Researcher: The site on SdhE, an FAD assembly factor from Pseudomonadota, mixes exposed aromatic and aliphatic side chains with acids and arginines. How does an antibody Fv cover the greasy parts while accommodating the charges?

The target sequence is: MDERRSERARLRWRCRRGTRELDTLLVSFFDRHFLSLPDAEKRLFRQLLELPDPDLHDYLFGWHETTDPAMARLLERIRAL

The starting Fv is: VH: EVKLVESEGGLVQPGSSMKFSCTASGFTLSDYHMAWVRQVPGKGLEWVANIHRDSSSTDYLDSLKSRFIISRDNAKNILYLQMSSLKSEDTATYYCARIPYGESADYWGQGTTLTVSS VL: DIVMTQSQKFMSTSVGDRVSVTCKASQNVYFLVAWYQQKPGQSPKALIYSAFFRYSGVPDRFTGSGSGTDFTLTINNVQSEDLAYFCQQIYKGKWTFGGGTKLEIK

Modeller: All structures and binding effects here are computational predictions, not experimental measurements. Numbering runs sequentially along each chain. Antibody residues carry VH or VL, and unprefixed residues are the target's. Initially, VH faces P54, D55, H57, D58 and W63, while VL covers R20, L25, F61 and the stretch from E76 to L81. Both approach E21. Each candidate is compared with the parent sequence, the best design so far.

Researcher: What does VH G102F with VL F53Q do?

Modeller: It is predicted to impair binding, so the parent stays. VH G102, in CDR-H3, grazes F61 and W63, and VL F53, in CDR-L2, lies against R20 and E21. The candidate has no reliable pose, so crowding by the new ring and loss of the old one are only possibilities.

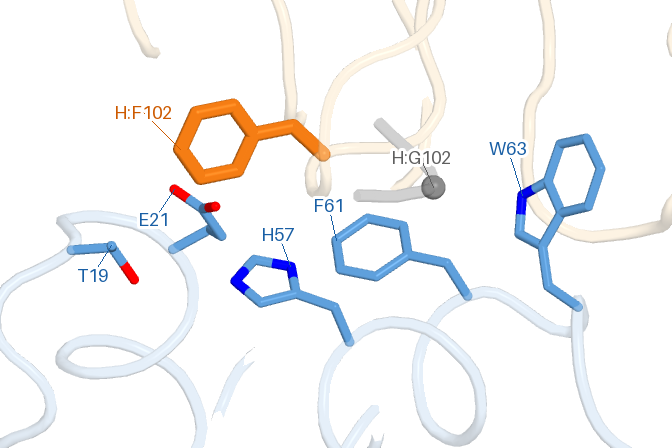
VH G102F overlaid on the parent pose near E21, F61 and W63, with old side chains gray, new ones orange and target residues blue. Here and below, any dashes link polar atoms that lie close in one sampled model; the description keeps to bonds found in a majority of the models.

Researcher: And VH G102I with VL F53R?

Modeller: This pair is also predicted to impair binding and is dropped. The pose is again uncertain. Isoleucine may crowd the glycine's spot, or arginine may be repelled by R20.

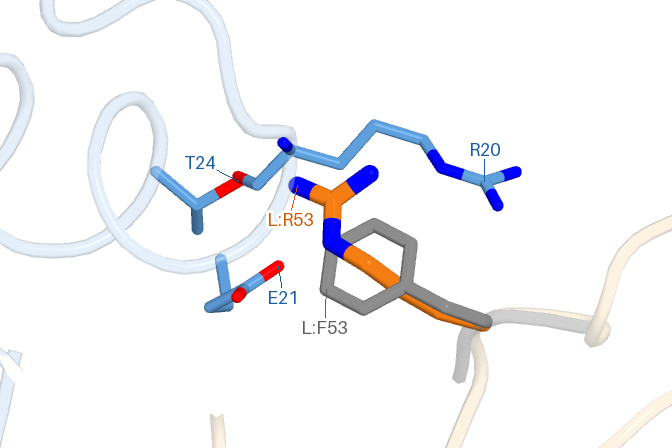
VL F53R overlaid on the parent pose near R20, E21 and T24.

Researcher: What about VL F52W/I90L?

Modeller: It is predicted to improve binding and becomes the parent. VL F52 has no lasting contact, but the larger tryptophan reaches L81, plausibly burying more nonpolar surface. In CDR-L3, leucine brushes F61 as isoleucine does. Neither swap is assessed alone.

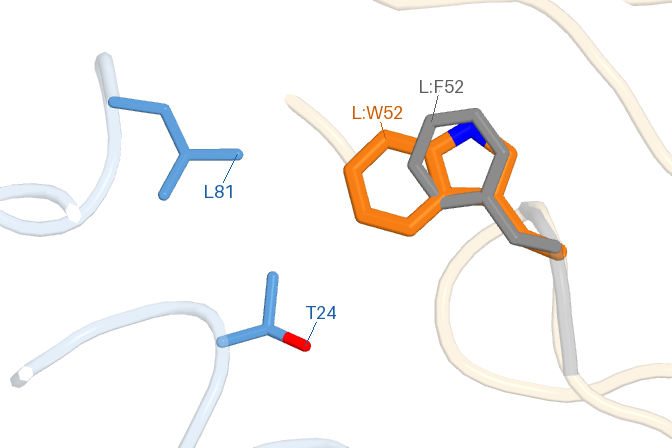
VL F52W beside T24 and L81.

Researcher: How does VH N50Y/R53G, in CDR-H2, fare?

Modeller: It is predicted to impair binding sharply and is discarded. VH N50 rests against W63, and VH R53 forms salt bridges with D55 and D58. Glycine cannot pair with those acids and tyrosine may be too bulky, though no dependable pose shows what happens.

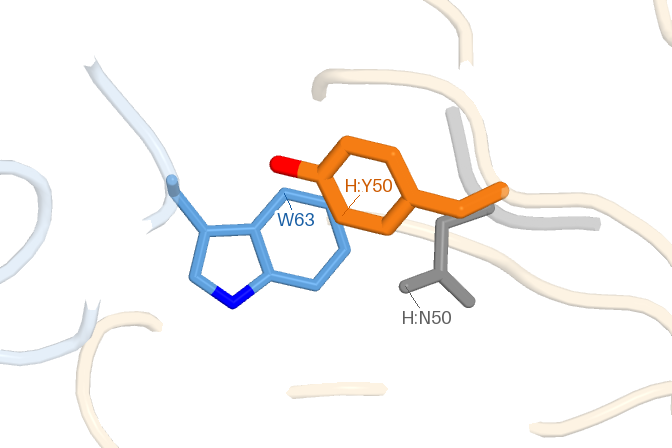
VH N50Y overlaid on the parent pose near W63.

Researcher: And VH D54G/E103G?

Modeller: These swaps are predicted to improve binding, and both carry forward. VH E103 presses an acid against E21, so glycine probably relieves repulsion, while itself just skimming W63. VH position 54 has no stable contact either way. Elsewhere, VL Y91 gains packing against R79, while VH H52 loses a hydrogen bond to H64.

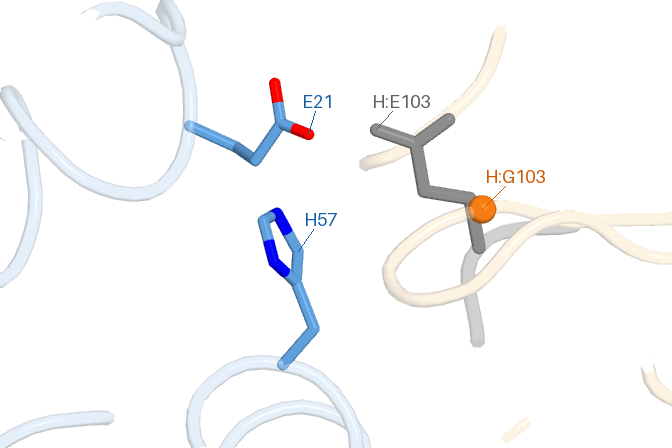
VH E103G near E21 and H57.

Researcher: What happens with VL F53M/R54H?

Modeller: The pair is predicted to impair binding, leaving the parent unchanged. Methionine keeps R20 but loses E21, and VL W52 leaves L81. Histidine preserves the backbone hydrogen bond to R20, so thinner packing is the likelier cause.

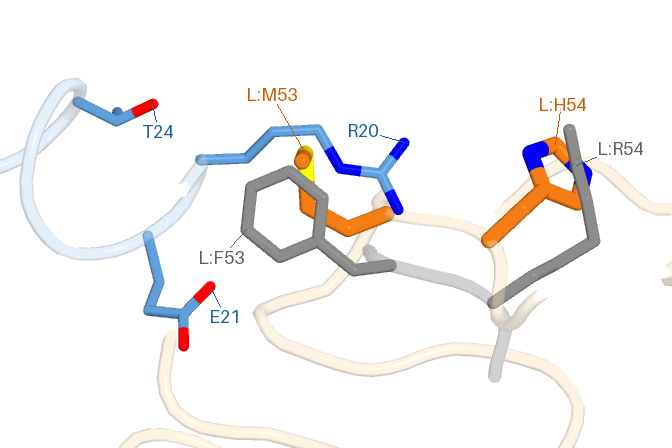
VL F53M/R54H near R20, E21 and T24.

Researcher: What about VH Y101I with VL Y91Q?

Modeller: That candidate is predicted to impair binding and is set aside. In CDR-H3, isoleucine still meets P54 and H57. In CDR-L3, glutamine loses the tyrosine's hydrogen bond to E76 and its packing against E76 and R79, which may explain the decline.

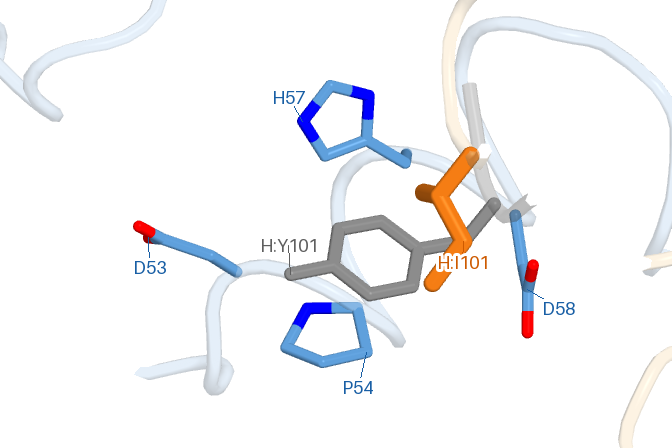
VH Y101I near P54, H57 and D58.

Researcher: And VL F31Y/Y91R?

Modeller: Together they are predicted to impair binding severely, so neither stays. At CDR-L1 position 31, tyrosine still touches L25, F61 and R79. Arginine gains a salt bridge with E76 but gives up the ring's packing. Burying a hydroxyl could be costly, as could placing a positive charge near R79.

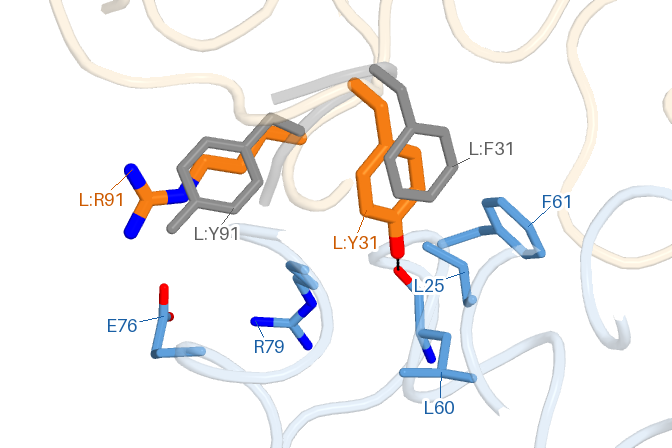
VL F31Y/Y91R among L25, F61, E76 and R79.

Researcher: What does VL F31N do alone?

Modeller: By itself, it is predicted to impair binding sharply and is rejected. Asparagine loses F61 and scarcely reaches L25 and R79, while VL Y91 also slips off R79. A new hydrogen bond from VL Y49 to E21 does not compensate. This pocket seems to favor a large nonpolar group.

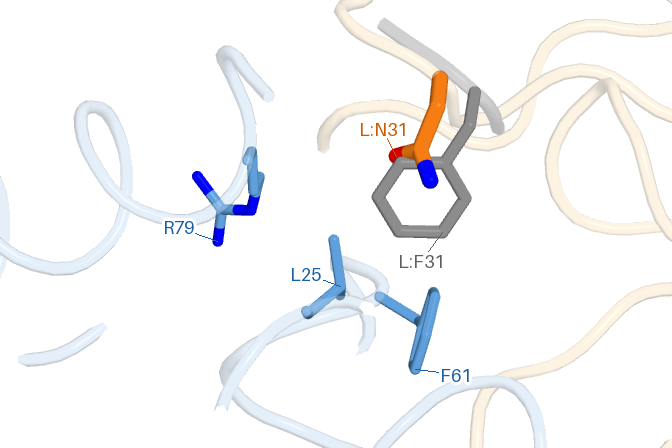
VL F31N near L25, F61 and R79.

Researcher: And VL F31D?

Modeller: Aspartate is likewise predicted to impair binding greatly, and phenylalanine remains. No trustworthy pose emerges. Despite nearby R79, a short, charged side chain presumably replaces the ring poorly against L25 and F61.

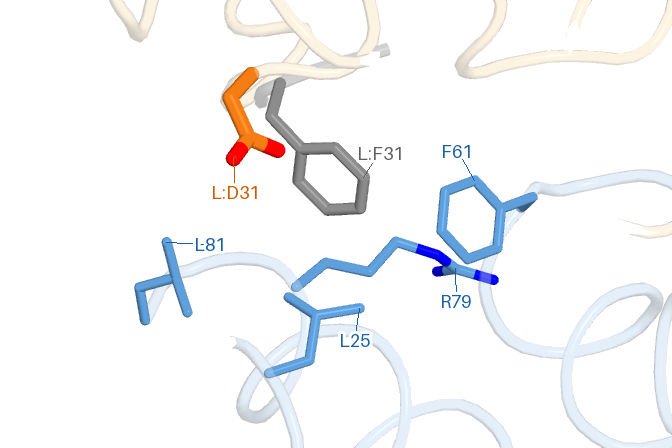
VL F31D overlaid on the parent pose near L25, F61, R79 and L81.

Researcher: How about VH Y101F with VL F53W?

Modeller: Predicted binding is essentially unchanged, so the parent stands. Phenylalanine retains P54 and H57, and tryptophan adds T24 to R20 and E21. Both positions seem to tolerate another aromatic here, unless opposing effects cancel.

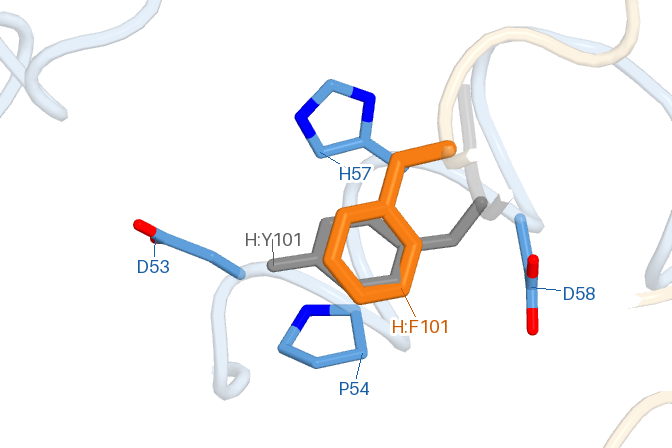
VH Y101F near P54, H57 and D58.

Researcher: What about VH A105S, in CDR-H3?

Modeller: It is predicted to improve binding and joins the parent. Neither side chain holds a target contact, so the effect looks indirect. VH Y101 gains packing against D53, and the VH G102 backbone hydrogen-bonds to E21, suggesting that the loop settles differently.

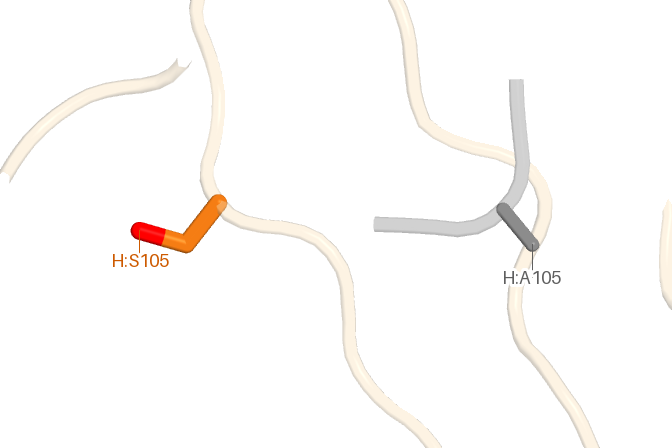
VH A105S with the old binder overlaid on the new pose and no target residue close enough to draw.

Researcher: And VH Y101R?

Modeller: This swap is predicted to impair binding and is not kept. Tyrosine now lies against T19, D53 and H57 and hydrogen-bonds to the D53 backbone. Arginine only skims E21 and P54, and VL F53 loses E21. Nearby acids apparently do not make up for lost packing.

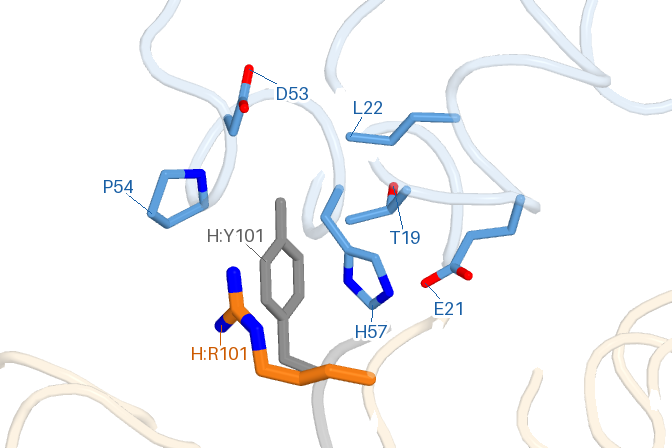
VH Y101R near T19, E21, D53, P54 and H57.

Researcher: What follows from VH I99M with VL Y30N?

Modeller: They are predicted to impair binding heavily, and both are dropped. Methionine keeps the CDR-H3 contact with W63. In CDR-L1, asparagine trades tyrosine's hydrogen bond to E76 and packing across E76, R79 and A80 for a bond to the R79 backbone. VL F31 also loses F61 and R79, so disruption around CDR-L1 is the likelier explanation.

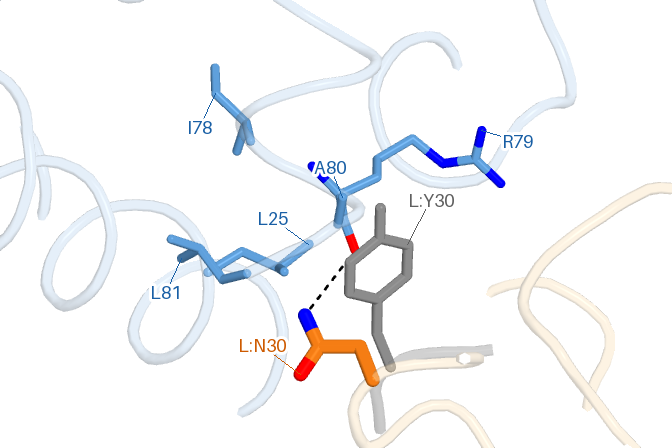
VL Y30N near R79, A80 and L81, with the old binder overlaid on the new pose.

Researcher: And VH I99P with VL L32A?

Modeller: The combination is predicted to improve binding and becomes the parent. Proline gives up W63, while alanine, in CDR-L1, still touches F61. VH Y101 now meets W63 and hydrogen-bonds to D58 and the P54 backbone. Proline may reshape its loop, or alanine may allow a closer fit. The gain comes despite VH N50 leaving W63 and VL Y91 losing its bond to E76.

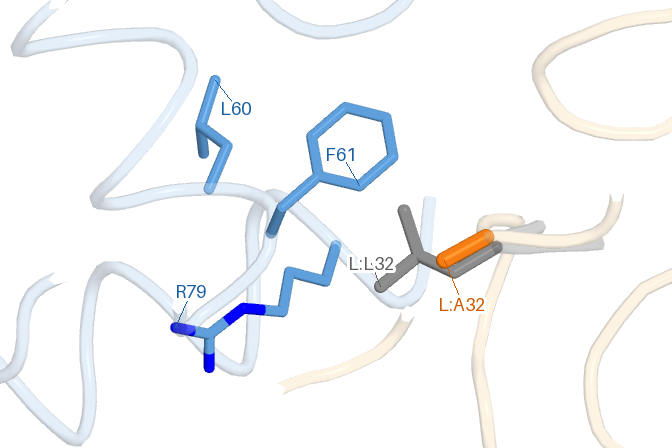
VL L32A near L60, F61 and R79.

Researcher: What about VL Y55Q/W95L?

Modeller: These are predicted to improve binding and are retained. CDR-L2 position 55 has no persistent contact before or after. In CDR-L3, leucine meets W63 as tryptophan does, perhaps leaving more room. VH N50 regains W63, and VH Y101 shifts its backbone partners from P54 to H57 and D58. Which swap matters is unresolved.

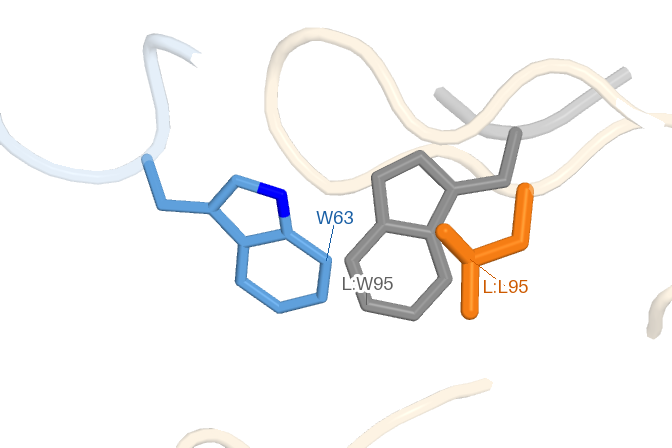
VL W95L beside W63.

Researcher: And VH Y101F/G103L?

Modeller: It is predicted to impair binding, so the parent holds. Phenylalanine keeps H57, F61 and W63 but loses the hydrogen bonds to H57 and D58. The hydroxyl may matter more in this pose than earlier. Leucine, which contacts T19 where glycine only grazes it, could also strain the loop.

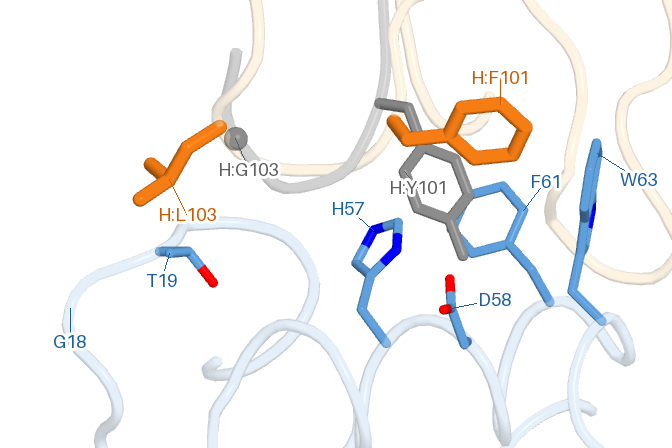
VH Y101F/G103L near T19, H57, D58, F61 and W63.

Researcher: What does VH H33K with VL S50R do?

Modeller: It is predicted to impair binding markedly and is discarded. VH H33, in CDR-H1, hydrogen-bonds to D58 and lies against W63, while VL S50, in CDR-L2, hydrogen-bonds to E21. Long cations may not fit these spots despite the acids, but the pose is too uncertain to say.

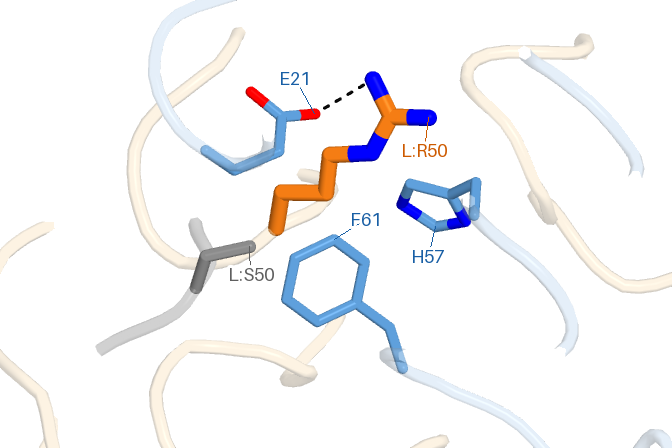
VL S50R overlaid on the parent pose near E21, H57 and F61.

Researcher: Which design comes out best?

Modeller: The one carrying VH D54G/I99P/E103G/A105S and VL L32A/F52W/Y55Q/I90L/W95L. It is predicted to improve binding greatly over the start, with a confidently modelled interface.

Its sequence is: VH: EVKLVESEGGLVQPGSSMKFSCTASGFTLSDYHMAWVRQVPGKGLEWVANIHRGSSSTDYLDSLKSRFIISRDNAKNILYLQMSSLKSEDTATYYCARPPYGGSSDYWGQGTTLTVSS VL: DIVMTQSQKFMSTSVGDRVSVTCKASQNVYFAVAWYQQKPGQSPKALIYSAWFRQSGVPDRFTGSGSGTDFTLTINNVQSEDLAYFCQQLYKGKLTFGGGTKLEIK

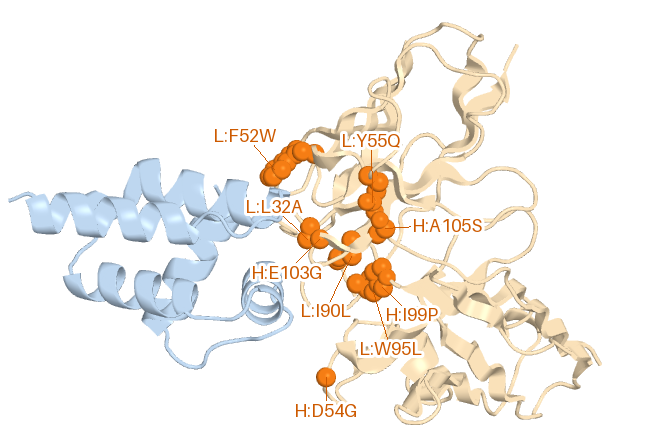
The final complex, with the target pale blue, the binder pale orange and side chains that differ from the start as orange spheres.

Researcher: So what does this target want from a binder?

Modeller: The predictions favor aromatic coverage with well-placed polar groups. Single swaps give the clearest support to phenylalanine at VL 31, against L25, L60, F61 and R79; tyrosine at VH 101, against H57, D58, F61 and W63; and serine at VH 105, away from the target.

Paired swaps suggest keeping tyrosines at VL 30 and 91 around R79, an aromatic at VL 53 over R20 and E21, and tryptophan at VL 52 for L81. VH H33 and VH R53 supply polar partners for D58, while VH N50, VH H52 and VL L95 surround W63. Small residues appear to suit VH 102 and 103 and VL 32 and 50, alongside proline at VH 99.

The predictions disfavor an acid at VH 103 facing E21, small polar replacements for the contact rings, and long cations introduced simply because a target acid is nearby.